Designing a minibinder against an HTH hxlR-type protein

The target is a bacterial HTH hxlR-type domain-containing protein.

Target sequence: MIRSVLERIGDKWSVVVVCQLGESTYRFNELRRLTSPITQRMLSVTLRGLERDGLVSRTVHPTVPPQVDYALTERGRSLLGVVRDLAGWADAHAQEIGESRTEYDGREE

Starting binder sequence: SKKRKKLFKIYNKIKKYMPKEYAKYLKNLIIKYFEAGGDEEAKNEIANFIMDFMSAMYGEGDDGLDEEDIAKVIEYLDEMKKVMQ

Predicted complex (target, then binder):
């Protein structure tokens, strides 16, 4: 159980979508543009997974055509906090990691 | 024409997954697509509607779409996109 929850943080598109929903409530097509180049299929799969985990809520407006809004739940905002802390760590170490990669890749040639 | 026949053939398959008012709306979007000369905006309206429909209907009890239904609807959307290319 813990491993499958941690895999959510490791999923590229889940993290990207959670970050975007931290800014606002969005419709599917708004999210797709903001997360380009995600495909419609991958976004749908990602949103269903996030909804299943209770991280994203889906609100359906029963119009024709239907309007469907996606937002973070309280649990989703808690995860966003964790993601932002991880991003901060990455930002603080980005240059040093880049230098390490260059040195490593030069050795392999 | 050939493209028109292909699109409405796919429409007749996909409409079985949706309420009549949504099927009518999709039909009108397809007509609009041909009236607009097949432009990108009209193509996107069709795709956006089908995705919004799926988002609204999946997991909604007896009247909703299950996982297999979603897979079929996506399959038909892909077929439509190929025809509209």
């Amino acid at each position: 159980m813990i491993r499958s929850v941690l895999e959510r943080i490791g999923d590229k598109w889940s993290v990207v979508v959670v970050c975007q929903l931290g800014e606002s409530t969005y419709r599917f097509n708004e999210l797709r543009r903001l997360t380009s180049p995600i495909t419609q299929r991958m976004l749908s799969v990602t949103l269903r997974g996030l909804e299943r985990d209770g991280l994203v809520s889906r609100t359906v407006h029963p119009t024709v055509p239907p309007q469907v809004d996606y937002a973070l739940t309280e649990r989703g905002r808690s995860l966003l906090g964790v993601v932002r802390d991880l991003a901060g760590w990455a930002d603080a170490h980005a240059q040093e990691i880049g230098e390490s990669r260059t040195e490593y890749d030069g050795r392999e040639e | 024409s050939k493209k028109r026949k292909k699109l409405f053939k796919i429409y007749n398959k996909i409409k079985k997954y949706m309420p009549k008012e949504y099927a009518k709306y999709l039909k009108n979007l397809i007509i609009k697509y041909f009236e607009a000369g097949g432009d990108e905006e009209a193509k996107n309206e069709i795709a956006n509607f089908i995705m919004d429909f799926m988002s609204a209907m999946y997991g909604e009890g007896d009247d909703g779409l299950d996982e297999e239904d979603i897979a079929k609807v996506i399959e038909y959307l892909d077929e439509m996109k190929k025809v509209m290319q």

All structures and binding outcomes here are computed predictions, not laboratory measurements.

1. Is the Y58V variant predicted to bind better than the starting design, worse, or the same? Worse. The model cannot place the binder reliably on the target with either tyrosine or valine at this loop position, so there are no contacts to explain the difference. The starting design remains the current lead.

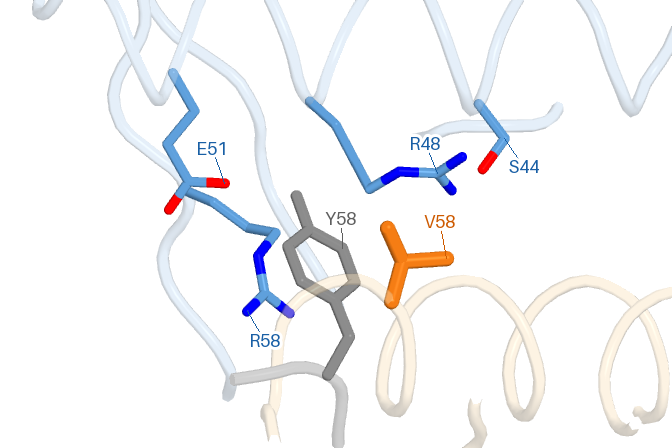
Y58V beside target Ser44, Arg48, Glu51 and Arg58, with the old side chain in gray, the new one in orange and target residues in blue. Dashes in these pictures mark polar contacts in a single prediction; some don't hold up in repeat predictions, and the text doesn't count them.

2. Where does the prediction put E75D: stronger binder, weaker binder, or no change? Stronger binder. With Glu75 in helix 4, the binder has no dependable placement, whereas with Asp75 it docks and forms a salt bridge to target Arg41. The shorter side chain may hold the same negative charge in a more useful spot. E75D is carried forward.

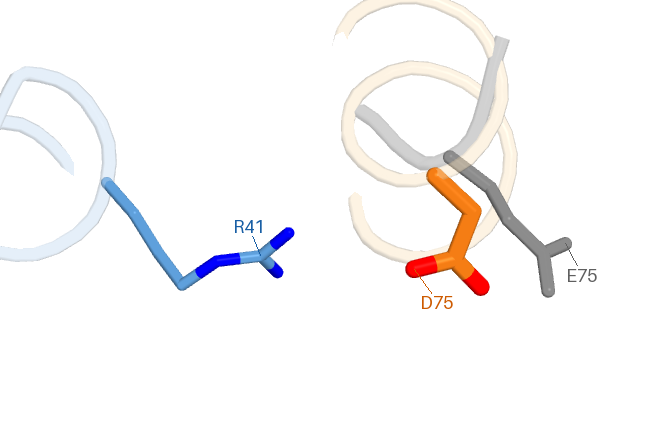
E75D beside target Arg41.

3. Relative to the current lead, is Y25E expected to bind more tightly or more loosely? Far more loosely. Binder Tyr25, in helix 2, rests against target Val64 and Pro65, and with glutamate there the docking becomes uncertain. A charged side chain is probably a poor substitute for a ring on this nonpolar loop surface. Tyr25 stays.

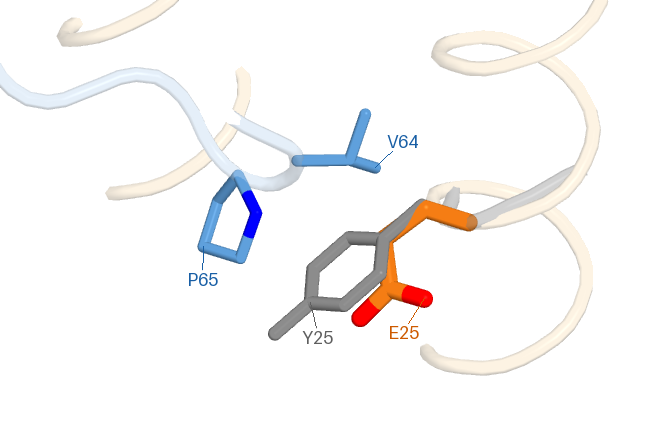
Y25E, overlaid on the earlier design's pose, with target Val64 and Pro65.

4. Does E67P make predicted binding better, worse, or the same? Worse. Binder Glu67, in helix 4, forms a salt bridge with target Arg48, while the proline variant has no reliable position on the target. Proline removes the charge and restricts the backbone, and either effect could be responsible. The replacement is dropped.

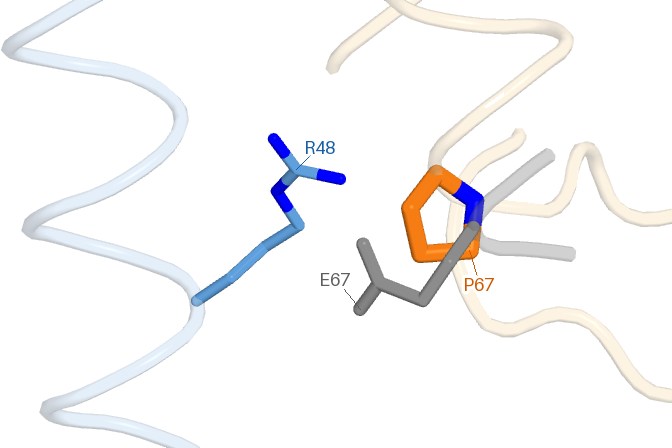
E67P beside target Arg48.

5. Is S55E modelled as a stronger binder, a weaker binder, or no change? Essentially no change. Binder Ser55, in helix 3, touches target Val68, hydrogen-bonds to Tyr70 and makes a backbone hydrogen bond to Arg58. Glutamate keeps these contacts, reaches target Phe28 and hydrogen-bonds to Ser44. Elsewhere, binder Asp52 gains a hydrogen bond to target Asn29, but binder Asp75 loses its bridge to target Arg41. The gains and the loss may cancel, and Ser55 stays.

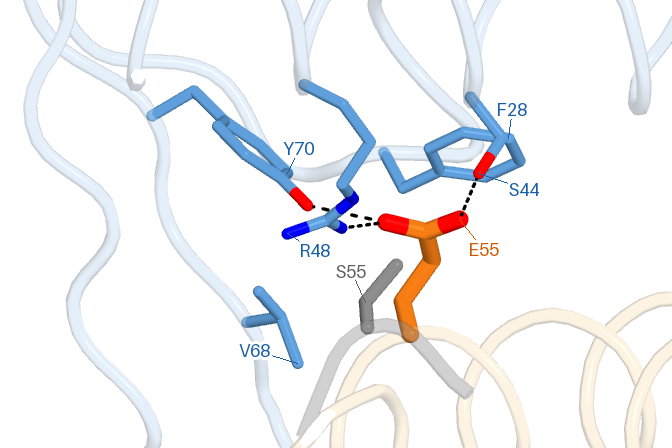
S55E among target Phe28, Ser44, Arg48, Val68 and Tyr70.

6. Compared with the current lead, is E60G computed to be tighter or looser? Neither, as predicted affinity is about the same. Glu60, in a binder loop, pairs with target Arg58, whereas glycine makes no lasting contact. Binder Asp52 again gains its hydrogen bond to target Asn29, so the lost salt bridge is perhaps offset or simply worth little. The current lead is unchanged.

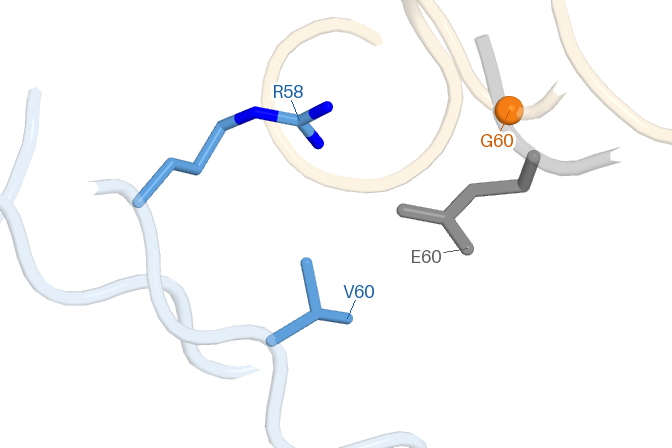
E60G near target Arg58 and Val60.

7. Is predicted binding better, worse, or the same with Y25M? Far worse. The contact of binder Tyr25 with target Val64 and Pro65 gives way to an uncertain docking. Since nonpolar methionine fares badly, as glutamate does, this patch seems to need the broad, rigid ring of tyrosine and not just any hydrophobic group. Tyr25 is retained.

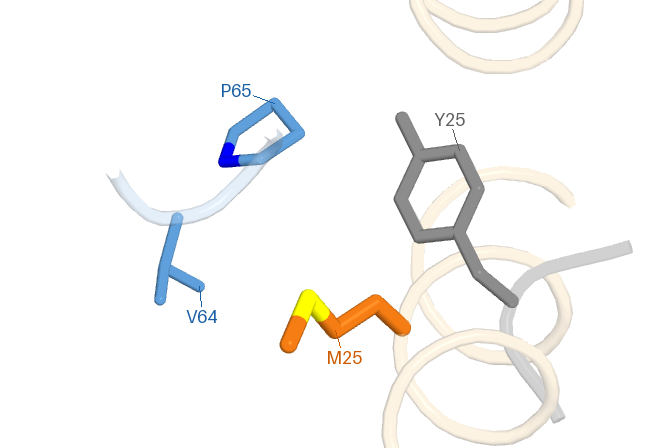
Y25M beside target Val64 and Pro65.

8. How does the prediction class E60K: stronger, weaker, or unchanged? Stronger. Binder Glu60 gives up its salt bridge to target Arg58, and the lysine finds no consistent partner on the target. The contacts do not explain the gain, although this step and E60G both suggest that the bridge is dispensable. E60K joins E75D in the current lead.

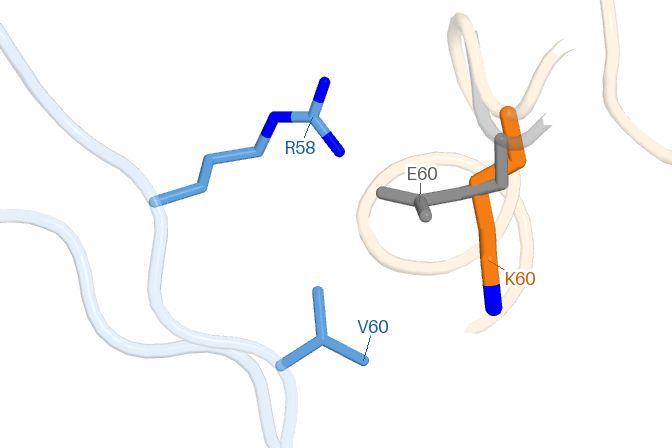
E60K near target Arg58 and Val60.

9. Is K81Y expected to be a tighter or a looser binder than the current lead? Looser. Binder Lys81, in helix 4, hydrogen-bonds to target Gln40 while lying near the like charge of Arg32. Tyrosine removes that charge but only grazes both residues. Binder Met51 gains contact with target Asn29, while binder Asp78 loses its salt bridge to target Arg41. The lost polar contacts may outweigh any relief from repulsion, and Lys81 stays.

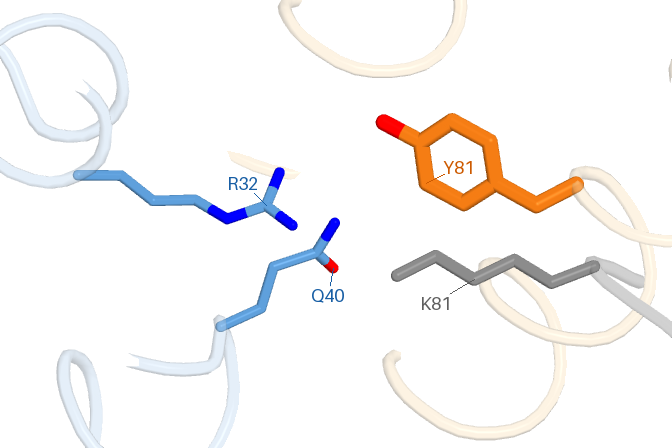
K81Y near target Arg32 and Gln40.

10. Does I70V come out better, worse, or the same for predicted binding? Better. At this position in binder helix 4, isoleucine and the smaller valine both just brush target Ser44 and Arg48, so the contacts offer no clear reason. I70V is carried forward.

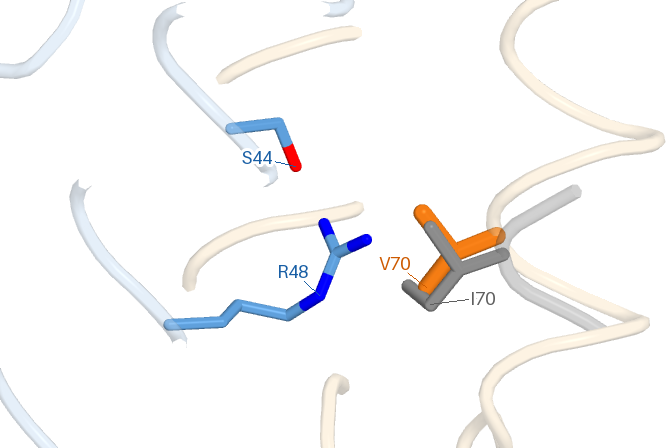
I70V near target Ser44 and Arg48.

11. Does A71D give a stronger binder, a weaker binder, or no change in the model? A stronger binder. Binder Ala71, in helix 4, hardly reaches target Arg41, but aspartate forms a salt bridge with it. Binder Asp75 and Asp78 lie along the same helix face, so the new carboxylate probably extends an acidic patch suited to this arginine. A71D enters the current lead.

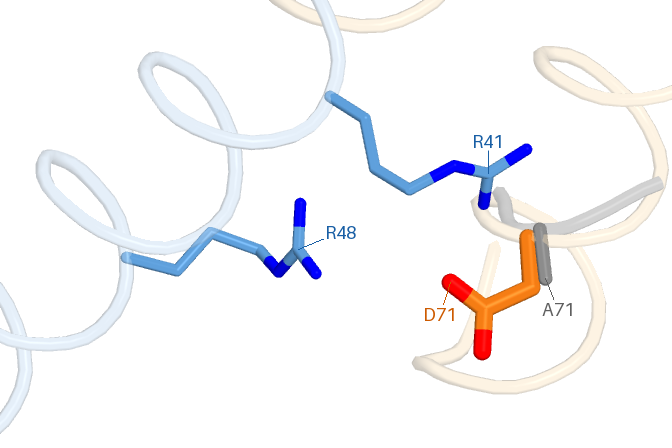
A71D beside target Arg41 and Arg48.

12. Against the current lead, is N48L predicted to be tighter or looser? Looser. Binder Asn48, in helix 3, lies against target Asn29 and makes a backbone hydrogen bond to it. Leucine keeps the packing but the bond disappears, which suggests that a polar side chain sits better beside this polar partner. Asn48 stays.

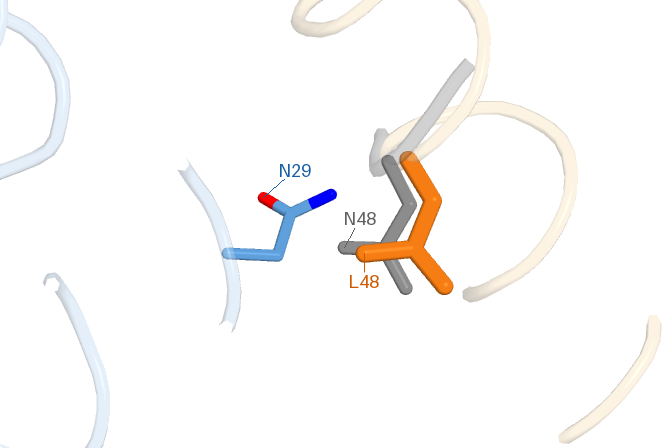
N48L beside target Asn29.

13. Is the D52I variant expected to bind better, worse, or the same? Far worse. In the current lead, Asp52 of helix 3 hydrogen-bonds to target Asn29, whereas isoleucine leans on target Pro66. Binder Asn48 trades its backbone hydrogen bond to target Asn29 for another hydrogen bond to that residue, and binder Phe49 loses contact with target Pro66. The branched, nonpolar side chain appears to disturb its neighbours as well as removing a polar link. Asp52 is kept.

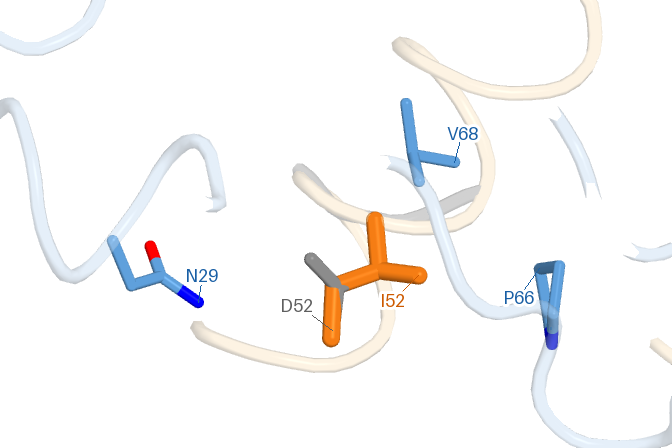
D52I among target Asn29, Pro66 and Val68.

14. Where does E67D fall in predicted strength: stronger, weaker, or unchanged? About unchanged. Aspartate keeps the salt bridge from binder position 67 to target Arg48 without glutamate's packing, and binder Asp71 gains a bridge to the same arginine. Taken with E67P, this suggests that charge matters more here than length. The current lead keeps Glu67.

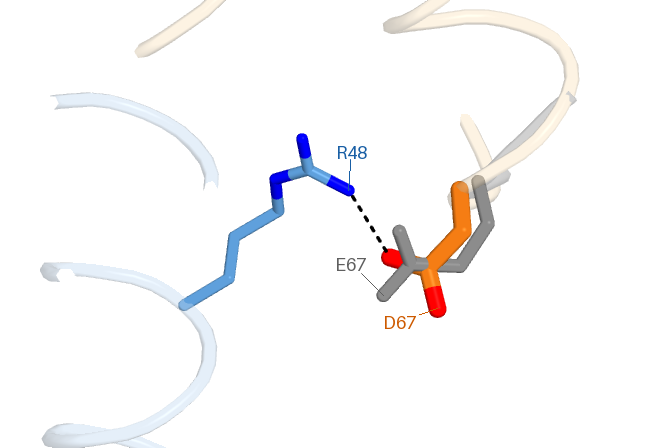
E67D beside target Arg48.

15. Does Y58F tighten or loosen modelled binding relative to the current lead? It loosens it. Binder Tyr58 lies against target Arg48 and makes a backbone hydrogen bond to target Arg58. Phenylalanine preserves both and also packs against target Arg58, but binder Ser55 loses its packing with target Tyr70. Removing the hydroxyl may shift the local fit, though no contact of the hydroxyl itself accounts for the result. Tyr58 stays.

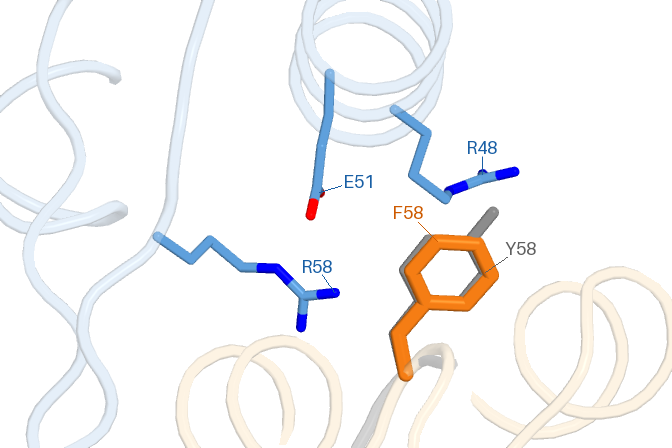
Y58F among target Arg48, Glu51 and Arg58.

16. Now that the current lead also carries E60K, I70V and A71D, is S55E predicted to be better, worse, or the same? Far worse. Glutamate makes the same target contacts as in step 5, but here the packing of binder Ser55 against target Tyr70 is given up, and binder Asp78 loses its bridge to target Arg41. The longer side chain may be harder to accommodate in this background, so a neutral result need not transfer between designs. Ser55 is retained.

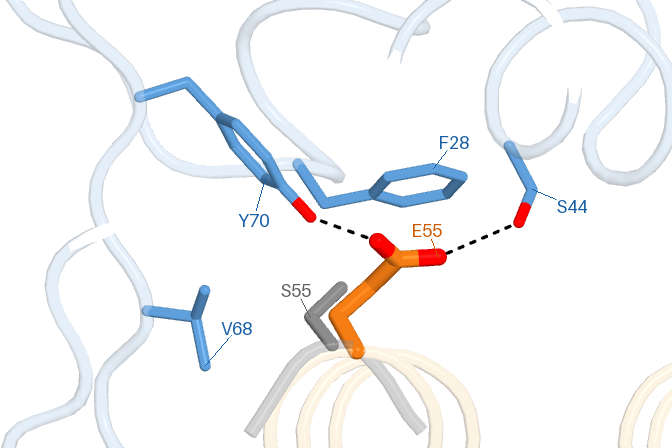
S55E among target Phe28, Ser44, Val68 and Tyr70.

17. Is M54Y computed to give a stronger binder, a weaker binder, or no change? A much weaker binder. Binder Met54, in helix 3, only skims target Ser44. Tyrosine presses against target Phe28 and Ser44 and hydrogen-bonds to Ser44 and Arg48, but binder Glu67 loses its salt bridge to that arginine. The bulky ring may displace a pairing worth more than the contacts it adds. The replacement is dropped.

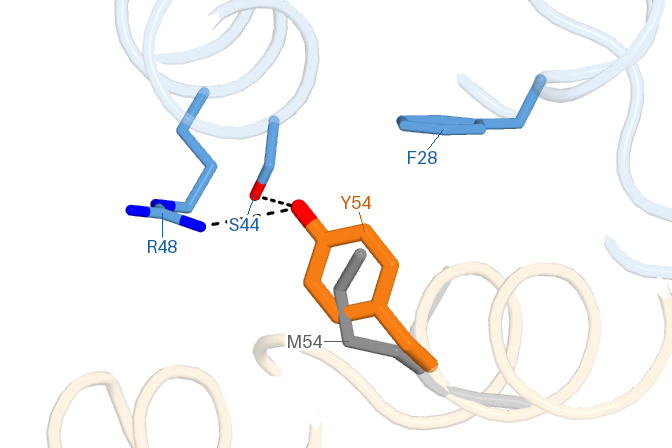
M54Y among target Phe28, Ser44 and Arg48.

The best design overall comes from step 11 and carries E60K, I70V, A71D and E75D. It is predicted to bind far better than the start, with a confidently modelled interface.

Final binder sequence: SKKRKKLFKIYNKIKKYMPKEYAKYLKNLIIKYFEAGGDEEAKNEIANFIMDFMSAMYGKGDDGLDEEDVDKVIDYLDEMKKVMQ

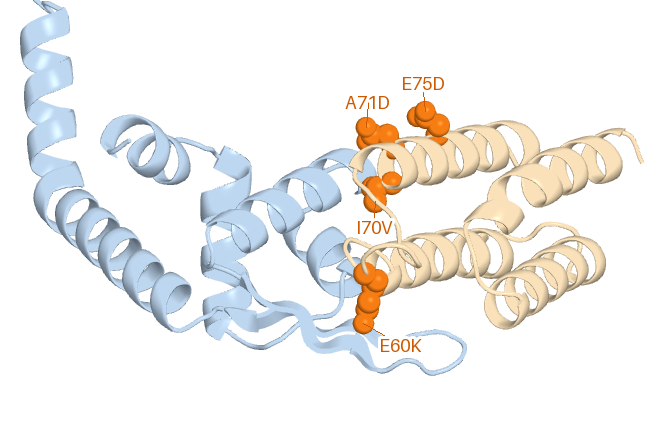
The whole final complex, with the target in pale blue, the binder in pale orange and the side chains that differ from the start as orange spheres.

What does this target want from a binder? The predictions favor an acidic face on binder helix 4. Asp71, Asp75 and Asp78 pair with target Arg41, against which binder Ile74 also packs, and either glutamate or aspartate at binder position 67 pairs with target Arg48. Binder Lys81 adds a hydrogen bond to target Gln40.

Against the target loop from Thr63 to Pro66, the predictions favor aromatic packing. Binder Tyr25 tolerates neither replacement tried, while binder Glu21, Tyr22, Phe49 and Ala56 also touch this loop but are untested. In binder helix 3, polar Asn48 and Asp52 suit target Asn29, small Ser55 suits target Val68 and Tyr70, and Met51 covers target Phe28 and Gln40. Binder Tyr58, Lys60 and Val70 are preferred too, for reasons the contacts leave unclear.

The predictions argue against removing the ring at binder position 25, placing nonpolar side chains at 48 or 52, putting proline at 67, or adding bulk at 54, 55 or 81. An extra contact is no sure gain when it comes at the expense of a salt bridge to target Arg41 or Arg48.